# Minibinder designs against a Kribbella neocarzinostatin family protein

The target was a neocarzinostatin family protein from Kribbella.

Target sequence: MRFRTPALSALAAAAVVAAGITPAYAATGTGSITFQSTTCAFTLNYAGGPPPAAVDLQSFVLDSSCSAAGTGSGQLTFGPGDQATLTGTVSVTRPISCTYSAALKGTYSGNAVTFPTQAVPKKSGSFLCPNPANIAISLNL

Starting binder sequence: QSRKEALRFFRKFREMVRKEYSKDSEEFKFYMSKLKKAEKKLKYSLDGEKFKELKSVLESIMNSQDKEQLFDFLDIVIEFLEKIA

All structures and binding effects described here came from computation, and none was an experimental measurement.

## 1. S60->N/F71->Y/F80->Y

Binder S60, in helix 3, lay against target P95. In helix 4, F71 grazed target S37, and F80 packed against target F127 and L128. The variant S60->N/F71->Y/F80->Y gave a large loss in predicted affinity. It could not be placed reliably on the target, so no new contacts could be read and no single mutation blamed. The starting sequence remained the working design.

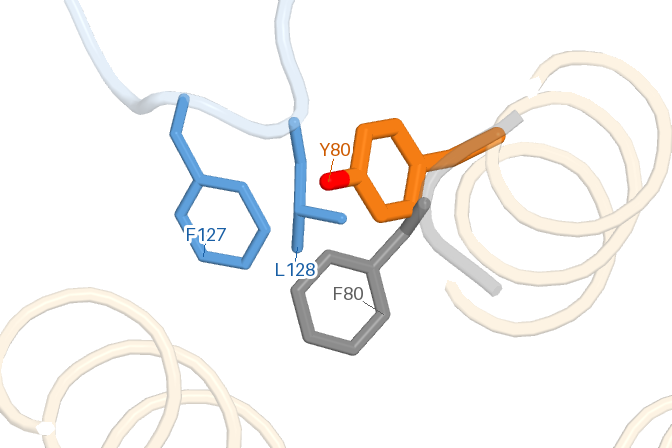
F80->Y beside target F127 and L128, with the old side chain in gray, the new one in orange and target residues in blue. The close-ups each come from a single predicted structure, whose polar contacts are dashed; the discussion ignores those that don't recur across predictions.

## 2. E53->D

Binder E53, in helix 3, hydrogen-bonded to target S126 and packed against target F127. Carrying E53->D, the binder was predicted to bind less readily. D53 kept the hydrogen bond but lay against target I96 and L128 instead of F127. Aspartate has the same charge with one methylene fewer, so the loss probably came from shorter reach. The mutation was dropped.

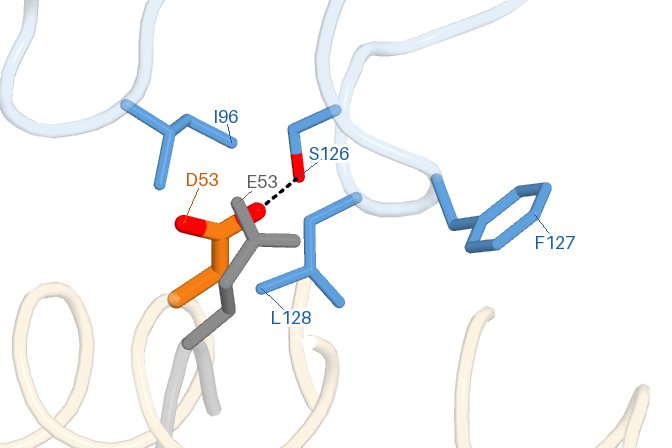
E53->D with target I96, S126, F127 and L128.

## 3. F80->Y

This design changed only binder F80, whose ring rested on target F127 and L128. Relative to the working design, F80->Y was predicted to benefit binding. Tyrosine kept the same partners, presumably preserving the aromatic packing, but the contacts did not explain the gain. This mutation alone was evidently not behind the loss in design 1, and it entered the working design.

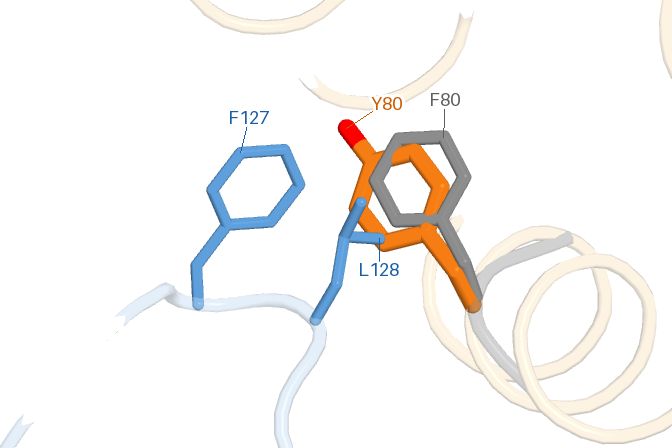
F80->Y with target F127 and L128.

## 4. E68->N

Binder E68, in helix 4, touched target S37 and made a backbone hydrogen bond to target T38. With E68->N, the binder was expected to bind more avidly. N68 still touched target S37, although the hydrogen bond was no longer seen. A shorter, neutral amide may have suited this polar patch better than a carboxylate, which is costly to strip of water. N68 was carried forward.

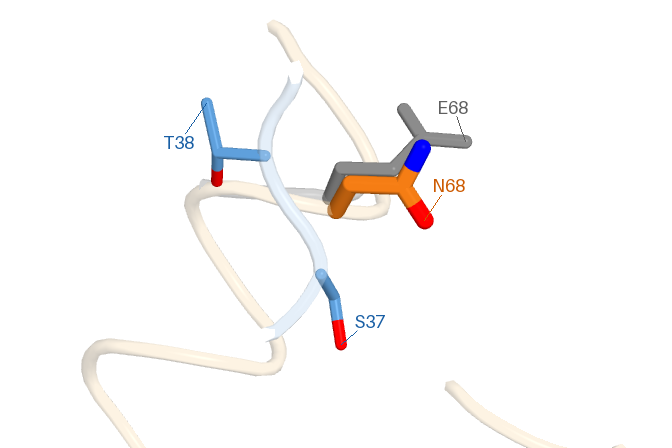
E68->N with target S37 and T38.

## 5. Q69->F

Binder Q69, in helix 4, packed against target T38. Modeling suggested that, upon Q69->F, the binder lost affinity. The ring kept that contact and also reached target C66, so the contacts offered no clear reason for the loss. The working design kept Q69.

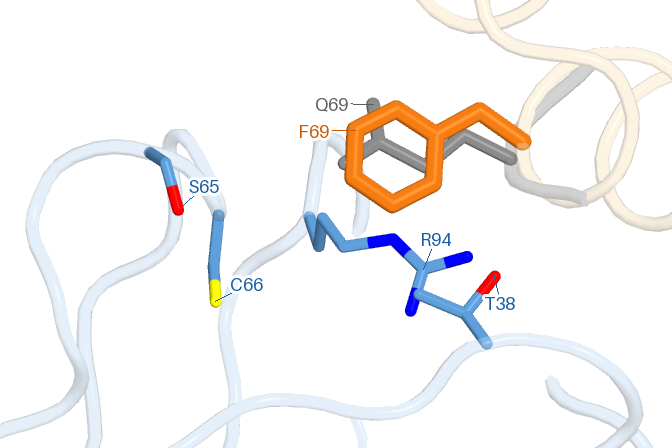
Q69->F with target T38, S65, C66 and R94.

## 6. I76->N

Binder I76, in helix 4, packed against target L128. For I76->N, the predicted verdict on binding was strongly unfavorable. N76 hydrogen-bonded to the backbone of target L128, and the binder shifted. Binder E53 left target F127, while binder D72 lost its packing on target S37 and its hydrogen bond to the target T38 backbone. The new polar bond apparently could not replace hydrophobic packing, and I76 stayed.

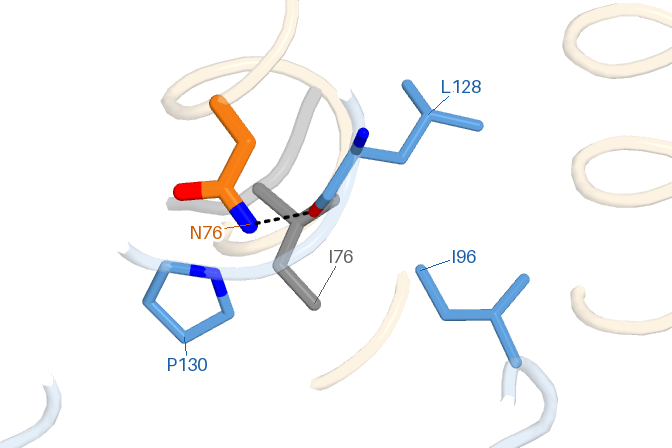
I76->N with target I96, L128 and P130.

## 7. E53->D

Binder E53 still engaged target S126 and F127 in the working design, which now held N68 and Y80. The variant E53->D showed a loss in predicted affinity. D53 again kept the hydrogen bond to target S126 and traded target F127 for I96. Added packing nearby, from binder V57 and F73, did not appear to compensate. E53 was retained.

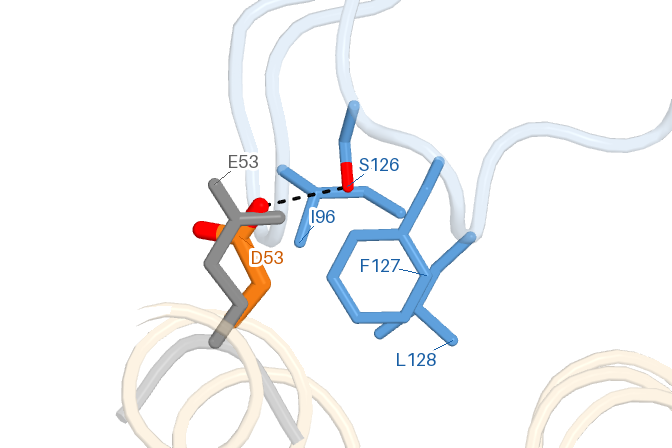
E53->D with target I96, S126, F127 and L128.

## 8. S56->D

Binder S56, in helix 3, lay against target P95. Once given S56->D, the binder was predicted to bind less readily. D56 touched the same proline and found no polar partner. Placing a charge against a nonpolar ring probably carried a desolvation cost, and the mutation was set aside.

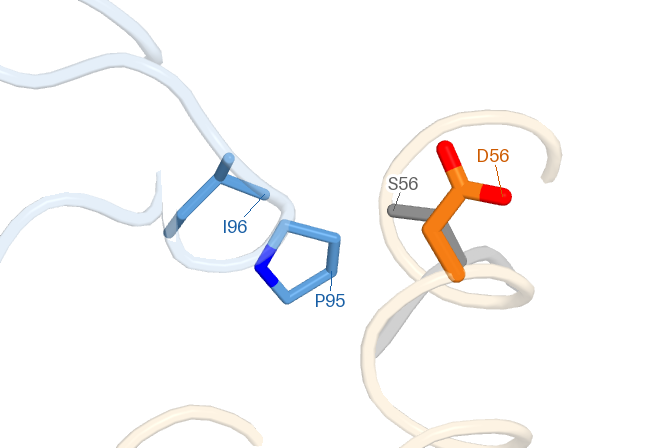
S56->D with target P95 and I96.

## 9. L54->T/F71->L/K83->Q

Binder L54, in helix 3, packed against target L128. In helix 4, F71 only brushed target S37, and K83 had no lasting target contact. L54->T/F71->L/K83->Q was predicted to be highly detrimental relative to the working design. No dependable bound arrangement emerged. A polar threonine beside target L128 was one possible cause, but the mutations were not separated, and none was kept.

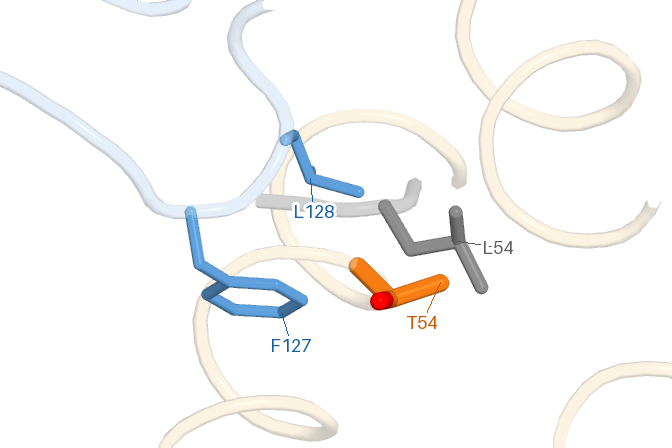
L54->T with target F127 and L128.

## 10. D24->E/L54->V/Q69->F

Binder D24 sat in a loop without lasting target contact, L54 packed against target L128, and Q69 against target T38. With D24->E/L54->V/Q69->F, the binder was expected to bind more avidly.

E24 stayed off the interface, and V54 kept the contact with target L128. F69 packed against target T38, S67, A68 and P95, and made a backbone hydrogen bond to T38. Along helix 3, binder E53 gained packing on target S126, V57 met target P95, and S56 hydrogen-bonded to that proline's backbone. Since Q69->F alone had lowered predicted affinity, the ring's fit seemed to depend on its companions. The smaller valine may have let the helices settle differently, though no mutation could be credited alone. All three entered the working design.

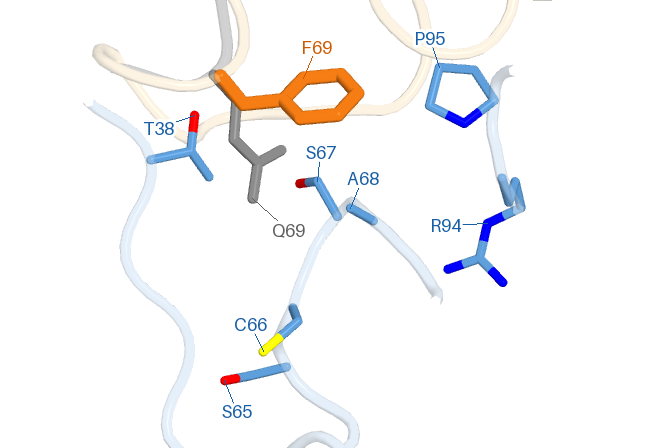
Q69->F with target residues including T38, S67, A68 and P95.

## 11. E53->D/Q65->G/I76->N

Binder E53 now packed against target S126 and F127, besides hydrogen-bonding to S126. Q65, in a binder loop, had no lasting target contact, and I76 lay against target L128 and P130. Modeling suggested that, upon E53->D/Q65->G/I76->N, the binder lost much of its affinity. D53 left target F127 for I96, while N76 left target P130 and bonded to the target L128 backbone. G65 made no persistent contact. Both interface mutations had been unfavorable singly and probably contributed here. The working design was unchanged.

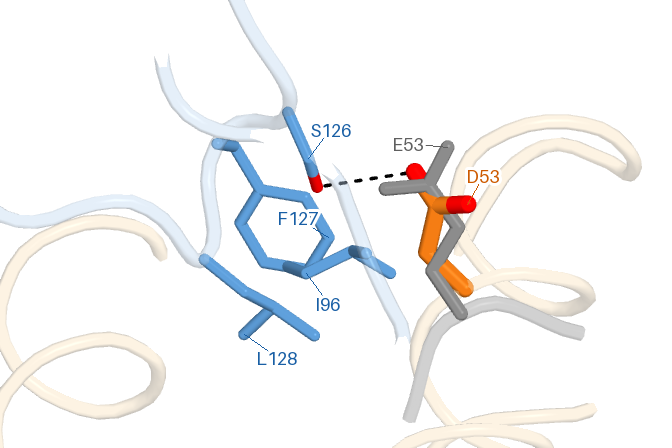
E53->D with target I96, S126, F127 and L128.

## 12. K19->D/E53->D/S60->A

Binder K19, in helix 1, had no lasting target contact, E53 engaged target S126 and F127, and S60 touched target P95. The computed verdict on K19->D/E53->D/S60->A was strongly unfavorable. D19 stayed off the interface, and A60 still touched target P95. D53 moved from target F127 to I96, and binder S56 and V57 lost their hydrogen bond and packing, respectively, at target P95. The aspartate at 53 was the likeliest suspect, although the other mutations could not be cleared. None was kept.

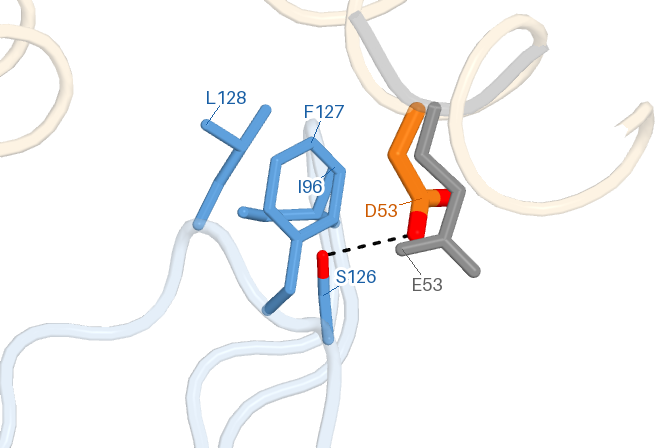
E53->D with target I96, S126, F127 and L128.

## 13. I76->N

This design changed only binder I76, which packed against target L128 and P130. The variant I76->N gave a large loss in predicted affinity. N76 touched target L128 and bonded to its backbone but no longer reached target P130. Binder V54 also left target L128, and the hydrogen bond from binder S64 to target S67 disappeared. As in design 6, this site seemed to need a nonpolar side chain, and I76 stayed.

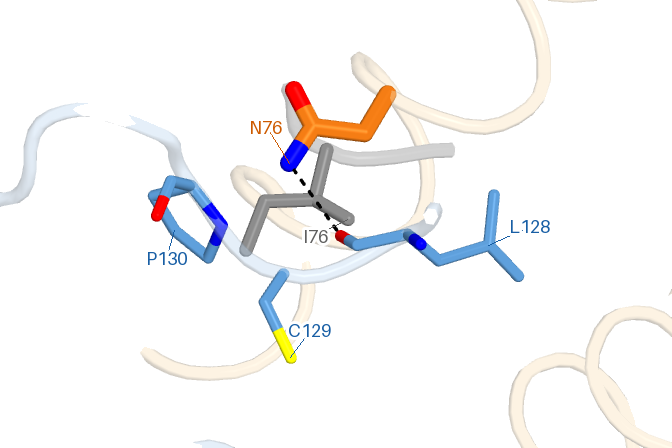
I76->N with target L128, C129 and P130.

## 14. E53->D

Binder E53, with its hydrogen bond to target S126 and its packing on target S126 and F127, was mutated alone. Bearing E53->D, the binder was predicted to bind far less readily. D53 kept the bond and again exchanged target F127 for I96. Binder S56 and V57 lost their interactions with target P95, and binder S64 its bond to target S67. This mutation was enough for a large loss, perhaps because glutamate's length helped seat the rest of helix 3. It was not adopted.

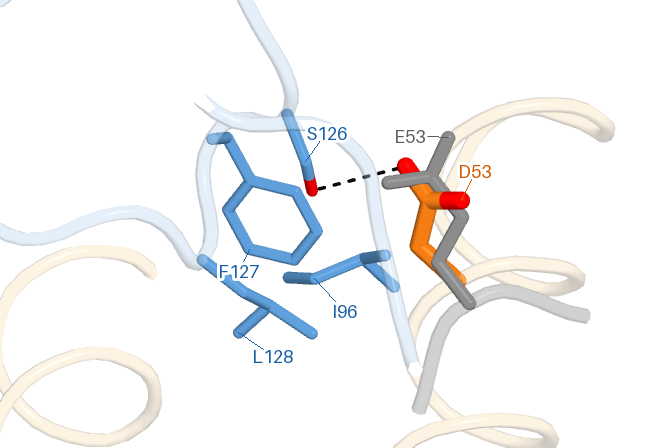
E53->D with target I96, S126, F127 and L128.

## 15. K37->E

Binder K37, in helix 2, made no lasting contact with the target. Relative to the working design, K37->E was predicted to be roughly neutral for binding. E37 also stayed off the interface, which probably explained why reversing the charge mattered so little. The working design kept K37.

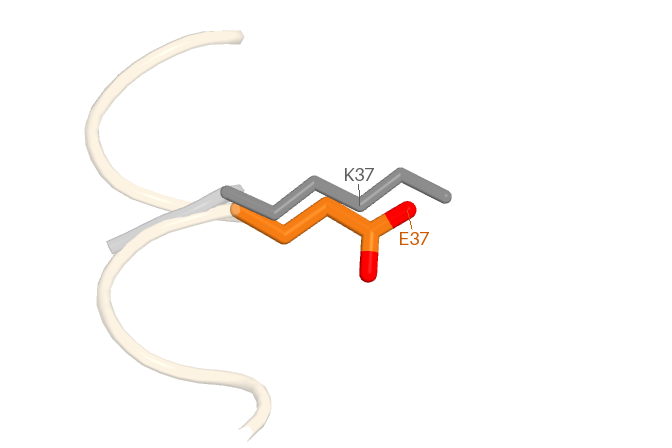
K37->E, with no target residue near enough to be drawn.

## 16. E53->L/N68->Y/F73->Y

Binder E53 engaged target S126 and F127. N68 packed against target S37, hydrogen-bonded to its backbone and made a backbone hydrogen bond to target T38. F73, in helix 4, rested on target P95. With E53->L/N68->Y/F73->Y, the binder was expected to bind far less avidly. Its position on the target was too uncertain to read contacts. Leucine could not supply glutamate's side-chain hydrogen bond, and either tyrosine might have crowded the interface, but these causes remained unresolved. The set was dropped.

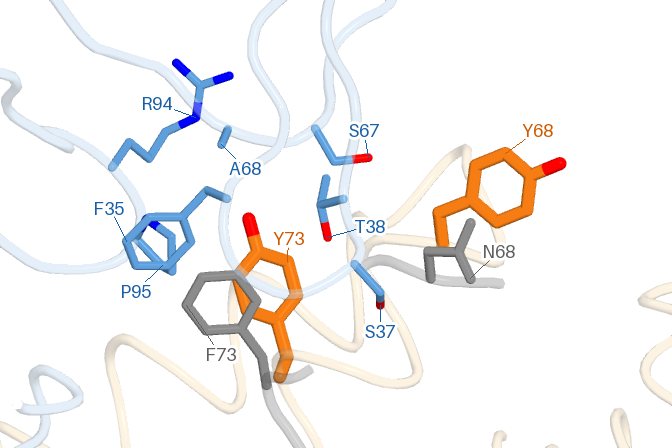
N68->Y/F73->Y laid onto the working design's pose, with target residues including S37, T38, R94 and P95.

## 17. E53->D/S60->R/F69->L

Binder E53 contacted target S126 and F127, S60 touched target P95, and F69 spanned target T38, S67, A68 and P95. Modeling suggested that, upon E53->D/S60->R/F69->L, the binder's affinity fell sharply. D53 again left target F127 for I96, and R60 remained against target P95. L69 touched target R94 and P95 but lost the ring's other partners. Because E53->D alone had produced a large loss, little could be concluded about the other mutations. None was carried forward.

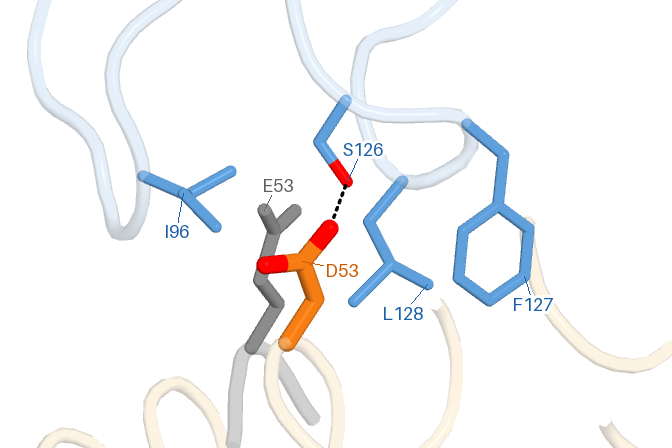
E53->D with target I96, S126, F127 and L128.

## 18. N68->E

This design restored the starting residue at binder position 68, where asparagine packed against target S37 and formed hydrogen bonds with target S37 and T38. For N68->E, the predicted verdict was strongly unfavorable. E68 packed against both residues and kept the backbone bond to target T38, but lost the bond to the target S37 backbone. Binder F69 lost its own bond to target T38, and binder D72 left target Q36. Together with design 4, this suggested that the short, neutral amide fitted better here. N68 stayed.

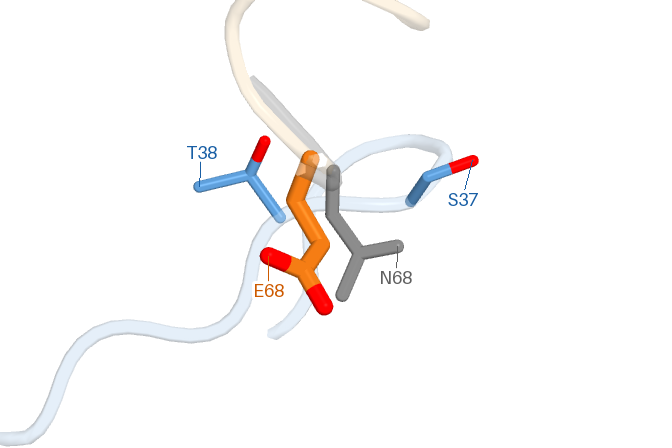
N68->E with target S37 and T38.

## Final design and what the predictions favored

The best binder was design 10, which differed from the start by D24->E/L54->V/E68->N/Q69->F/F80->Y. Its predicted binding was far better than the starting design's, and its interface was modeled with confidence.

Final binder sequence: QSRKEALRFFRKFREMVRKEYSKESEEFKFYMSKLKKAEKKLKYSLDGEKFKEVKSVLESIMNSQDKNFLFDFLDIVIEYLEKIA

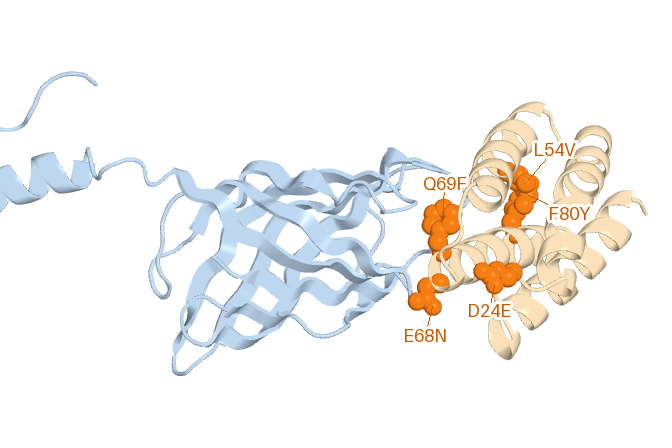
The whole final complex, with the target in pale blue, the binder in pale orange and side chains that differ from the start as orange spheres.

The predictions favored a binder whose helices 3 and 4 covered the target's hydrophobic loop residues. Around target F127, L128 and P130, this meant a nonpolar I76, an aromatic residue at binder position 80, preferably tyrosine, and leucine or valine at 54. Binder position 53 favored glutamate, long enough to hydrogen-bond to target S126 while lying against target F127, which binder K50 also touched.

Target P95 was covered by binder S56, V57, S60, F69 and F73, with phenylalanine at 69 favored only in the company of E24 and V54. The polar stretch at target Q36, S37 and T38 was best met by a neutral N68 beside binder D72, which hydrogen-bonded to S37 and T38 and was never itself varied.

The predictions argued against aspartate at binder positions 53 and 56, glutamate at 68 and asparagine at 76. Above all, they disfavored giving up packing on target F127, L128 or P130, even where a hydrogen bond was kept or gained.